The target is NrdR, a bacterial transcriptional repressor of ribonucleotide reductase genes.

Target sequence: MDCPFCSSQQSRVTDKRSSPGGIRRRRECLKCKRRYTTYEKISENGIFVLKKNGTKERFDRVKIETGVEKAFEKRPITKEQIEKMVKEIEEQLRRKGNKEVKSSIIGELVMRKIKKLDNVAYLRFASVYRDFQNIKDFKQELKDL

The starting design is a 78-residue minibinder with this sequence: GPNYSKKELIKLAEMLAELLYDTLGIDKDDFIKAFEKTMENSKNYKKISEYTQEYKDNGGTDKAFVKVHAKILDLMEQ

Modelled complex:
Amino acid sequence: MDCPFCSSQQSRVTDKRSSPGGIRRRRECLKCKRRYTTYEKISENGIFVLKKNGTKERFDRVKIETGVEKAFEKRPITKEQIEKMVKEIEEQLRRKGNKEVKSSIIGELVMRKIKKLDNVAYLRFASVYRDFQNIKDFKQELKDL
Amino acid sequence: GPNYSKKELIKLAEMLAELLYDTLGIDKDDFIKAFEKTMENSKNYKKISEYTQEYKDNGGTDKAFVKVHAKILDLMEQ
Repeated sequence: MDCPFCSSQQSRVTDKRSSPGGIRRRRECLKCKRRYTTYEKISENGIFVLKKNGTKERFDRVKIETGVEKAFEKRPITKEQIEKMVKEIEEQLRRKGNKEVKSSIIGELVMRKIKKLDNVAYLRFASVYRDFQNIKDFKQELKDL
Repeated sequence: GPNYSKKELIKLAEMLAELLYDTLGIDKDDFIKAFEKTMENSKNYKKISEYTQEYKDNGGTDKAFVKVHAKILDLMEQ
């Protein structure tokens, strides 16, 4: 645990309290003598998504499911099939063990799953995900089918 | 070769027009007018009839739909 002020790895705990979110510790840096608070909690098995703009957000099953549902509008698919697809993607990401995943990788995994189920839904999802501008983009995607 | 009426060929094009509207916002009527103009050439009419037959021979599946529509789009770009 590095001191946020001087980066020393040496500190002492002056106070420790349990909380609903984990363990709160008041620390004093042994080098610079400044005090700070650390929180220790059990990892929630979270996957973080790295967006194009450099921000991070937690992997959100529902956000992905909503996007897939829109692509399947008027297509024969059940909500259970969509939920199973997104769960499988989440499980695949967890097996790789990476705590951060680029949003582009998640998008490609979703497109691959949709492609196996419904080519029309695939084209609808790809049009948003790859931001189709013209018929050339549409035709390029047809070549991948 | 297959003999399809103009109306039957336009029905296939309407499926593509809807998908292009959904994905690109292309006006459906404008697309159908361009498709009709393409069919004015008898050679193109024959090719489109062949593509329509291919789609139906393959059971009208999503895969057959996609493959035929790529061919239609290529023809219209000439």

The site lies mainly in the target's C-terminal helices and loops, where V120, L123, F132, I135, F138, L142 and L145 form a hydrophobic surface flanked by the charged R75, D118, R124 and K139. The binder meets it with helices 1 and 4. All structures and binding outcomes here are computational predictions, and none has been tested by experiment. Each step mutates the binder and is compared with the baseline, the best design up to that point.

Step 1 combines V66Y and D74W in helix 4, where V66 rests against target L142 and L145 and D74 forms a salt bridge with target K139. Carrying both, the design is predicted to bind far more weakly than the baseline, and no reliable complex emerges. Crowding by tyrosine, loss of the charge pair, or both may be responsible.

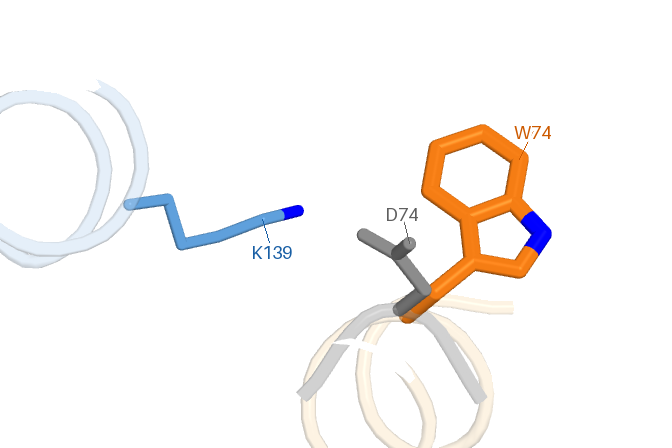
D74W near target K139, overlaid on the earlier pose, with the old side chain gray, the new one orange and the target blue. Here and below, any dashes link polar atoms that lie close in one sampled model; only those that persist from model to model count as bonds in the text.

Step 2 makes L19A and L20N in helix 1. Both leucines contact target F138, and L19 also reaches target L123. Introducing the pair is expected to lower binding sharply. The binder has no dependable placement, plausibly because a small side chain and a polar one cover the aromatic ring poorly.

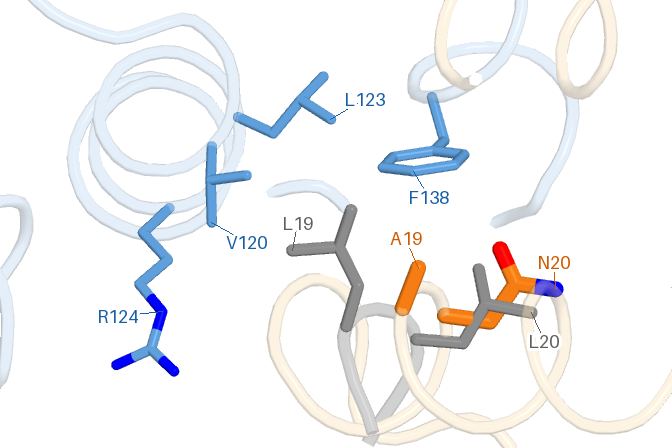
L19A and L20N with target V120, L123, R124 and F138.

Step 3 is L73K, at a helix 4 leucine lying against target F138 and K139. Following this mutation, predicted binding is greatly reduced, and the pose becomes uncertain. Lysine probably fails here by bringing a positive charge onto a hydrophobic surface and next to another lysine.

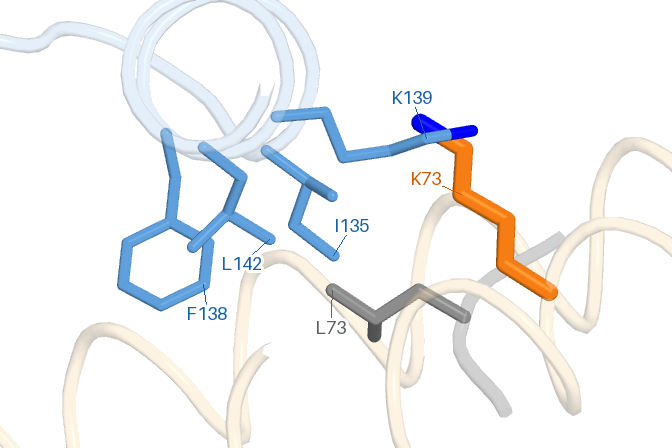
L73K, overlaid on the earlier pose, with target I135, F138, K139 and L142.

Step 4 is L24Q, at a helix 1 leucine nestled against target F132, Q133, N134 and I135. Its computed effect is to weaken binding severely, leaving no well-defined complex. Glutamine is similar in size but polar and differently branched, which suggests that this stretch needs leucine's nonpolar shape.

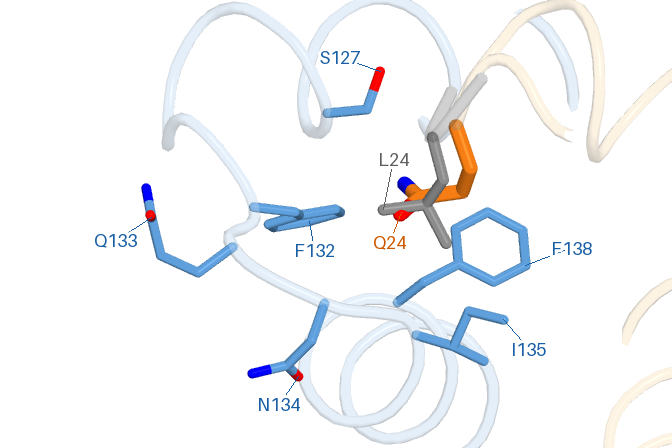
L24Q with target S127, F132, Q133, N134, I135 and F138.

Step 5 pairs M15P in helix 1 with E50K in helix 3, where neither original residue makes lasting contact with the target. The variant's predicted interaction gains strength over the baseline, and both mutations are carried forward. The new residues also stay clear of the target, so contacts do not explain the gain. Proline usually disrupts helices, making this a poor basis for a general rule.

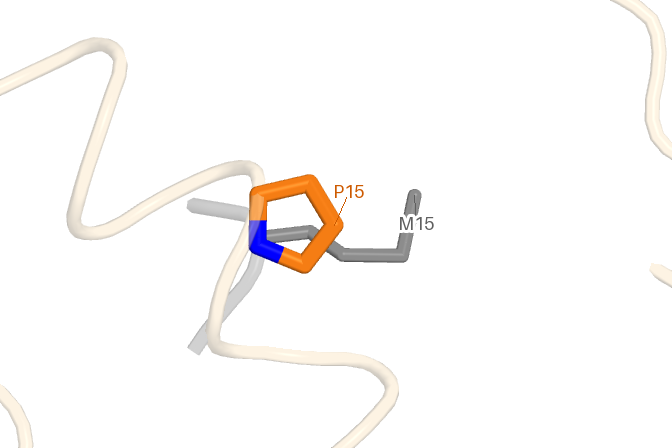
M15P, with no target residue near enough to be drawn.

Step 6 combines L24D and D74E, replacing the leucine against target F132 to I135 and the aspartate paired with target K139. With these mutations, the design is expected to be a much weaker binder, and it finds no reliable pose. Glutamate keeps the charge at 74, so a charge in place of L24 is the likelier cause, in keeping with step 4.

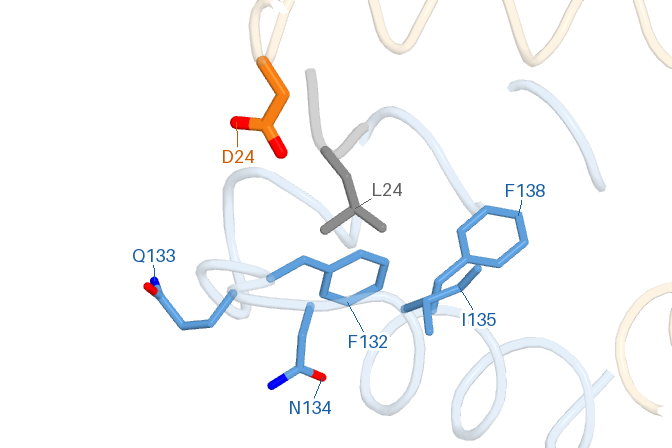
L24D, overlaid on the earlier pose, with target F132, Q133, N134, I135 and F138.

Step 7 makes D62V and D74S in helix 4. D62 forms a salt bridge with target R75, touches target N119 and lies near the like-charged target D118, while D74 pairs with target K139. Introducing both is predicted to lower binding steeply, with no trustworthy complex. Losing the salt bridges may outweigh any relief from repulsion, although their separate contributions are unknown.

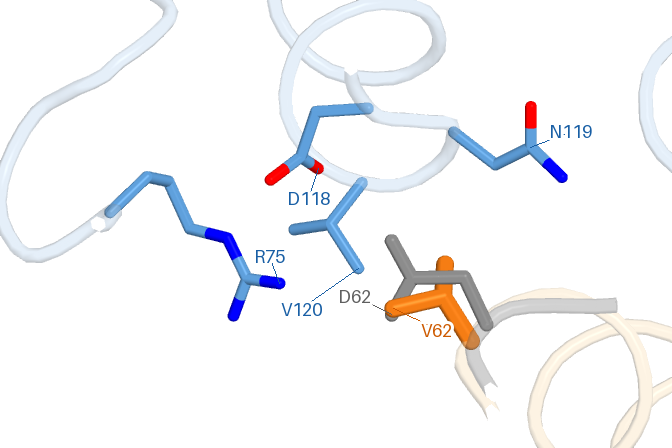
D62V with target R75, D118, N119 and V120.

Step 8 pairs L24F, facing target F132 to I135, with D62Y, at the partner of target R75. Following these mutations, modelled binding is strongly reduced and the binder's placement is unresolved. Phenylalanine is nonpolar but may be too bulky for this position, and the lost charge at 62 could equally be the cause.

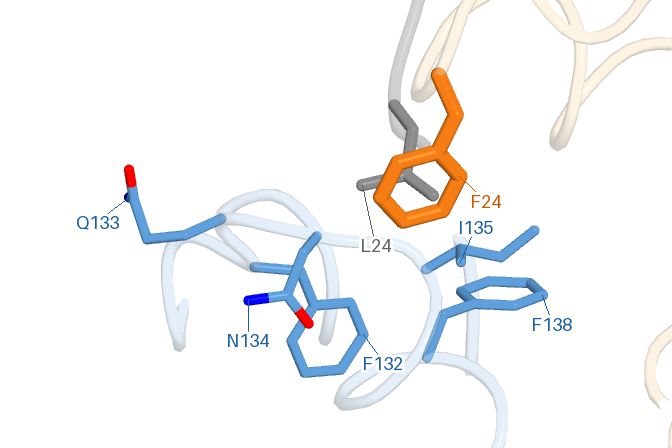
L24F with target F132, Q133, N134, I135 and F138.

Step 9 combines L19A and D74L, changing the leucine on target L123 and F138 and the aspartate beside target K139. The predicted effect is to weaken binding greatly, and no convincing pose remains. Alanine probably leaves a gap and leucine cannot form a salt bridge, but neither is tested alone.

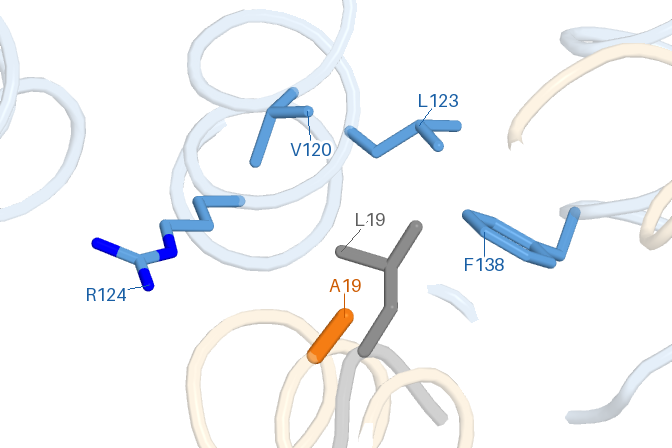
L19A with target V120, L123, R124 and F138.

Step 10 makes F65Y and L73V in helix 4, where F65 only grazes target V120 and L73 lies against target F138 and K139. The computed interaction loses strength against the baseline. Y65 settles on target V120, while V73 contacts target I135 and K139 but no longer F138, and binder L24 loses target Q133. Valine may be too short to reach the ring, though the tyrosine could also contribute.

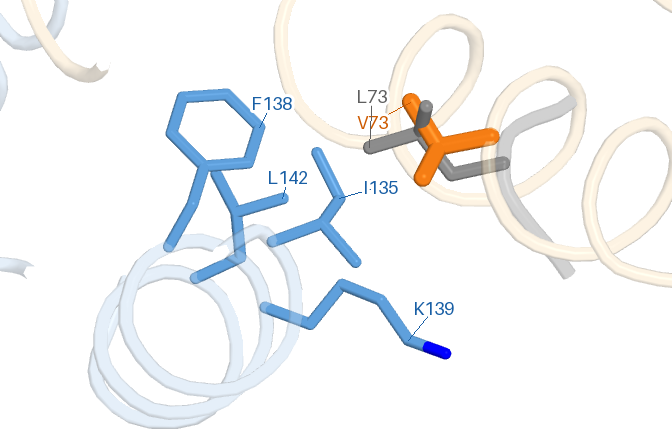
L73V with target I135, F138, K139 and L142.

Step 11 pairs D22W in helix 1 with A70V in helix 4. Binder D22 forms a salt bridge with target R124, and binder A70 just brushes target L142. Carrying both, the design is predicted to bind about as well as the baseline, which stays unchanged. W22 lies against target K70, A71 and R124, and V70 against target L142 and K143. The added packing may offset the lost salt bridge.

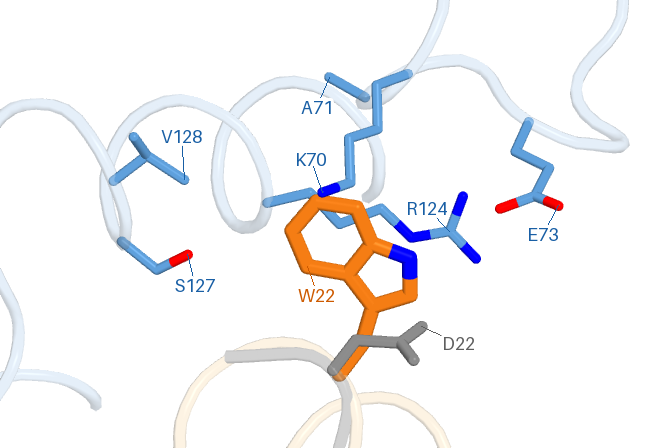
D22W with target K70, A71, E73, R124, S127 and V128.

Step 12 is A70L, at the same alanine that skims target L142. Introducing it is expected to raise binding, and it joins the baseline. L70 contacts target K139, L142 and K143. Leucine likely fills space that alanine leaves open, meeting both the target leucine and the hydrocarbon stems of the lysines.

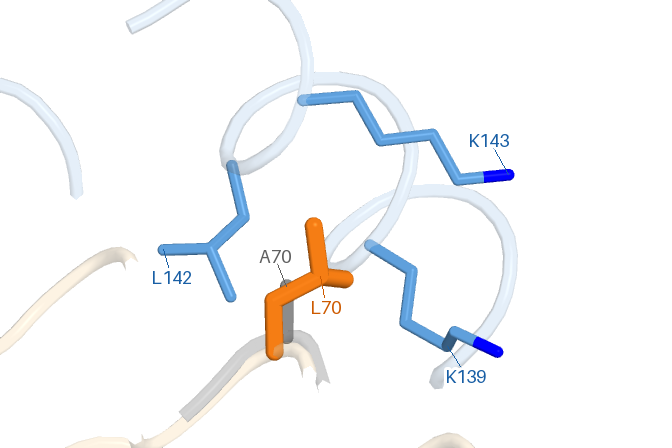
A70L with target K139, L142 and K143.

Step 13 is L19W, at the leucine touching target L123 and F138. Following this mutation, predicted binding is drastically reduced, with no reliable pose. The indole is probably too large. Together with the alanine variants, this suggests a preference for a medium-sized side chain.

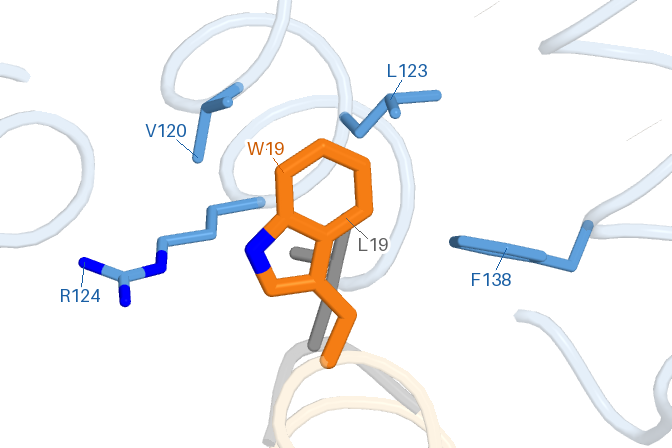
L19W with target V120, L123, R124 and F138.

Step 14 combines D62H and L73E. In the current baseline, D62 sits near target D118, and L73 contacts target F138 and K139. The expected effect is to weaken binding heavily, and the complex is poorly defined. Glutamate might seem suited to target K139, but like lysine it places a charge against F138. The histidine may share responsibility.

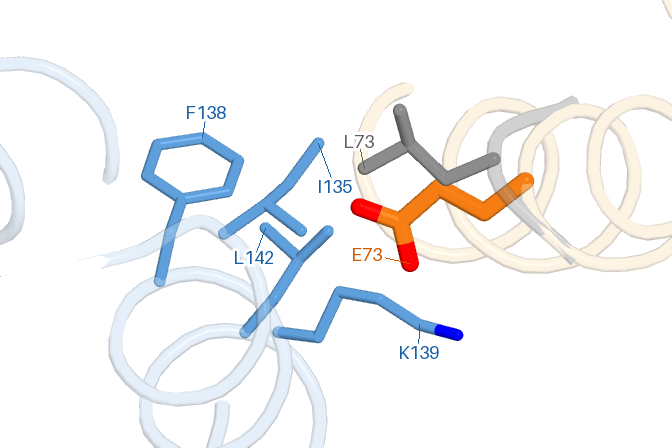
L73E, overlaid on the earlier pose, with target I135, F138, K139 and L142.

Step 15 makes D22N and L24Y, altering the partner of target R124 and the leucine against target F132 to I135. The modelled interaction loses a great deal of strength, and no dependable pose is found. Since step 11 tolerates the loss of D22, tyrosine is the stronger suspect, perhaps too bulky like phenylalanine.

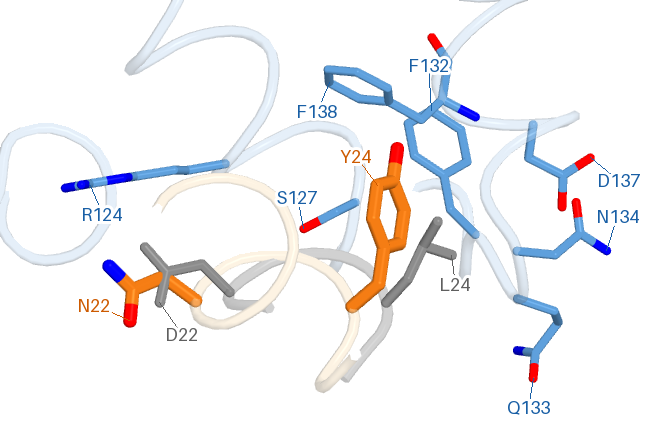
L24Y and D22N with target R124, S127, F132, Q133, N134, D137 and F138.

Step 16 pairs L16M in helix 1 with V66L in helix 4. L16 touches target F138, and V66 now touches target N119, L142 and L145. Carrying both, the design is predicted to bind more strongly than the baseline, and both are kept. M16 stays on target F138, and L66 adds target L123. Binder D62 gains target V120 and binder L73 gains target I135, while binder L19 loses target L123 and binder L24 loses target Q133. Leucine's longer reach may help, but its effect cannot be separated from methionine's.

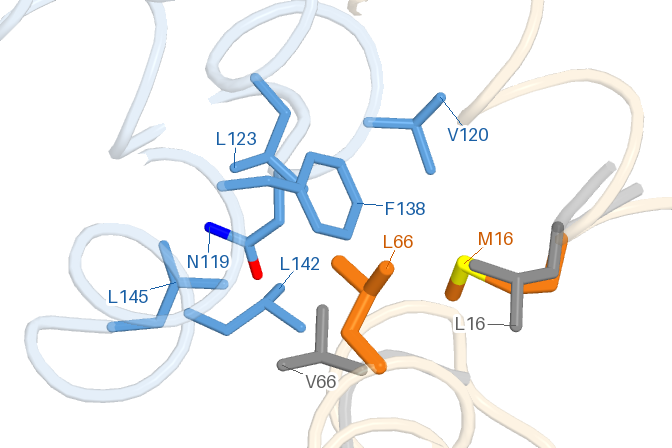
V66L and L16M with target N119, V120, L123, F138, L142 and L145.

The best design overall carries M15P, L16M, E50K, V66L and A70L. It is predicted to bind far better than the starting design, with a confidently modelled interface.

Final sequence: GPNYSKKELIKLAEPMAELLYDTLGIDKDDFIKAFEKTMENSKNYKKISKYTQEYKDNGGTDKAFLKVHLKILDLMEQ

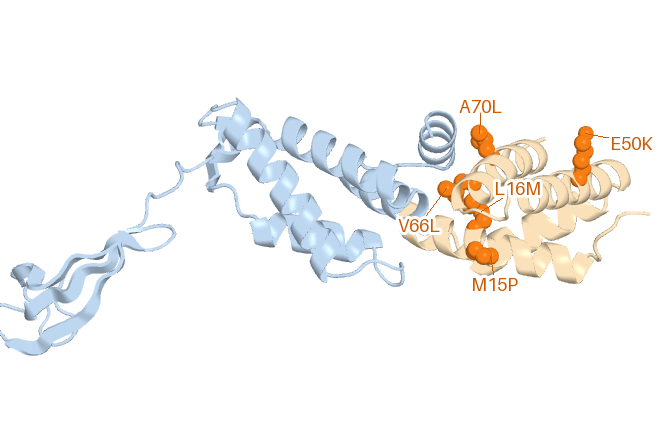
The final complex, with the target pale blue, the binder pale orange and side chains that differ from the start as orange spheres.

For this target, the predictions favor medium-sized hydrophobic side chains gathered around target F138. In the best design, binder M16, L19, L20, T23 and L73 surround that ring, and binder L24 fits against target F132, N134 and I135. Leucine is favored at binder position 70, against target K139, L142 and K143, and it also suits position 66, against target L123, L142 and L145.

At the edges, the predictions support keeping binder D62 near target R75 and binder D74 and E77 near target K139. This evidence is weaker, since D62 and D74 are never mutated alone and E77 is untested. Binder position 22 appears more tolerant. The changes best avoided are polar or charged residues at binder positions 24 and 73 and tryptophan at 19. On the evidence of paired mutations, aromatic rings at 24 or 66 and shorter side chains at 19 or 73 are also suspect.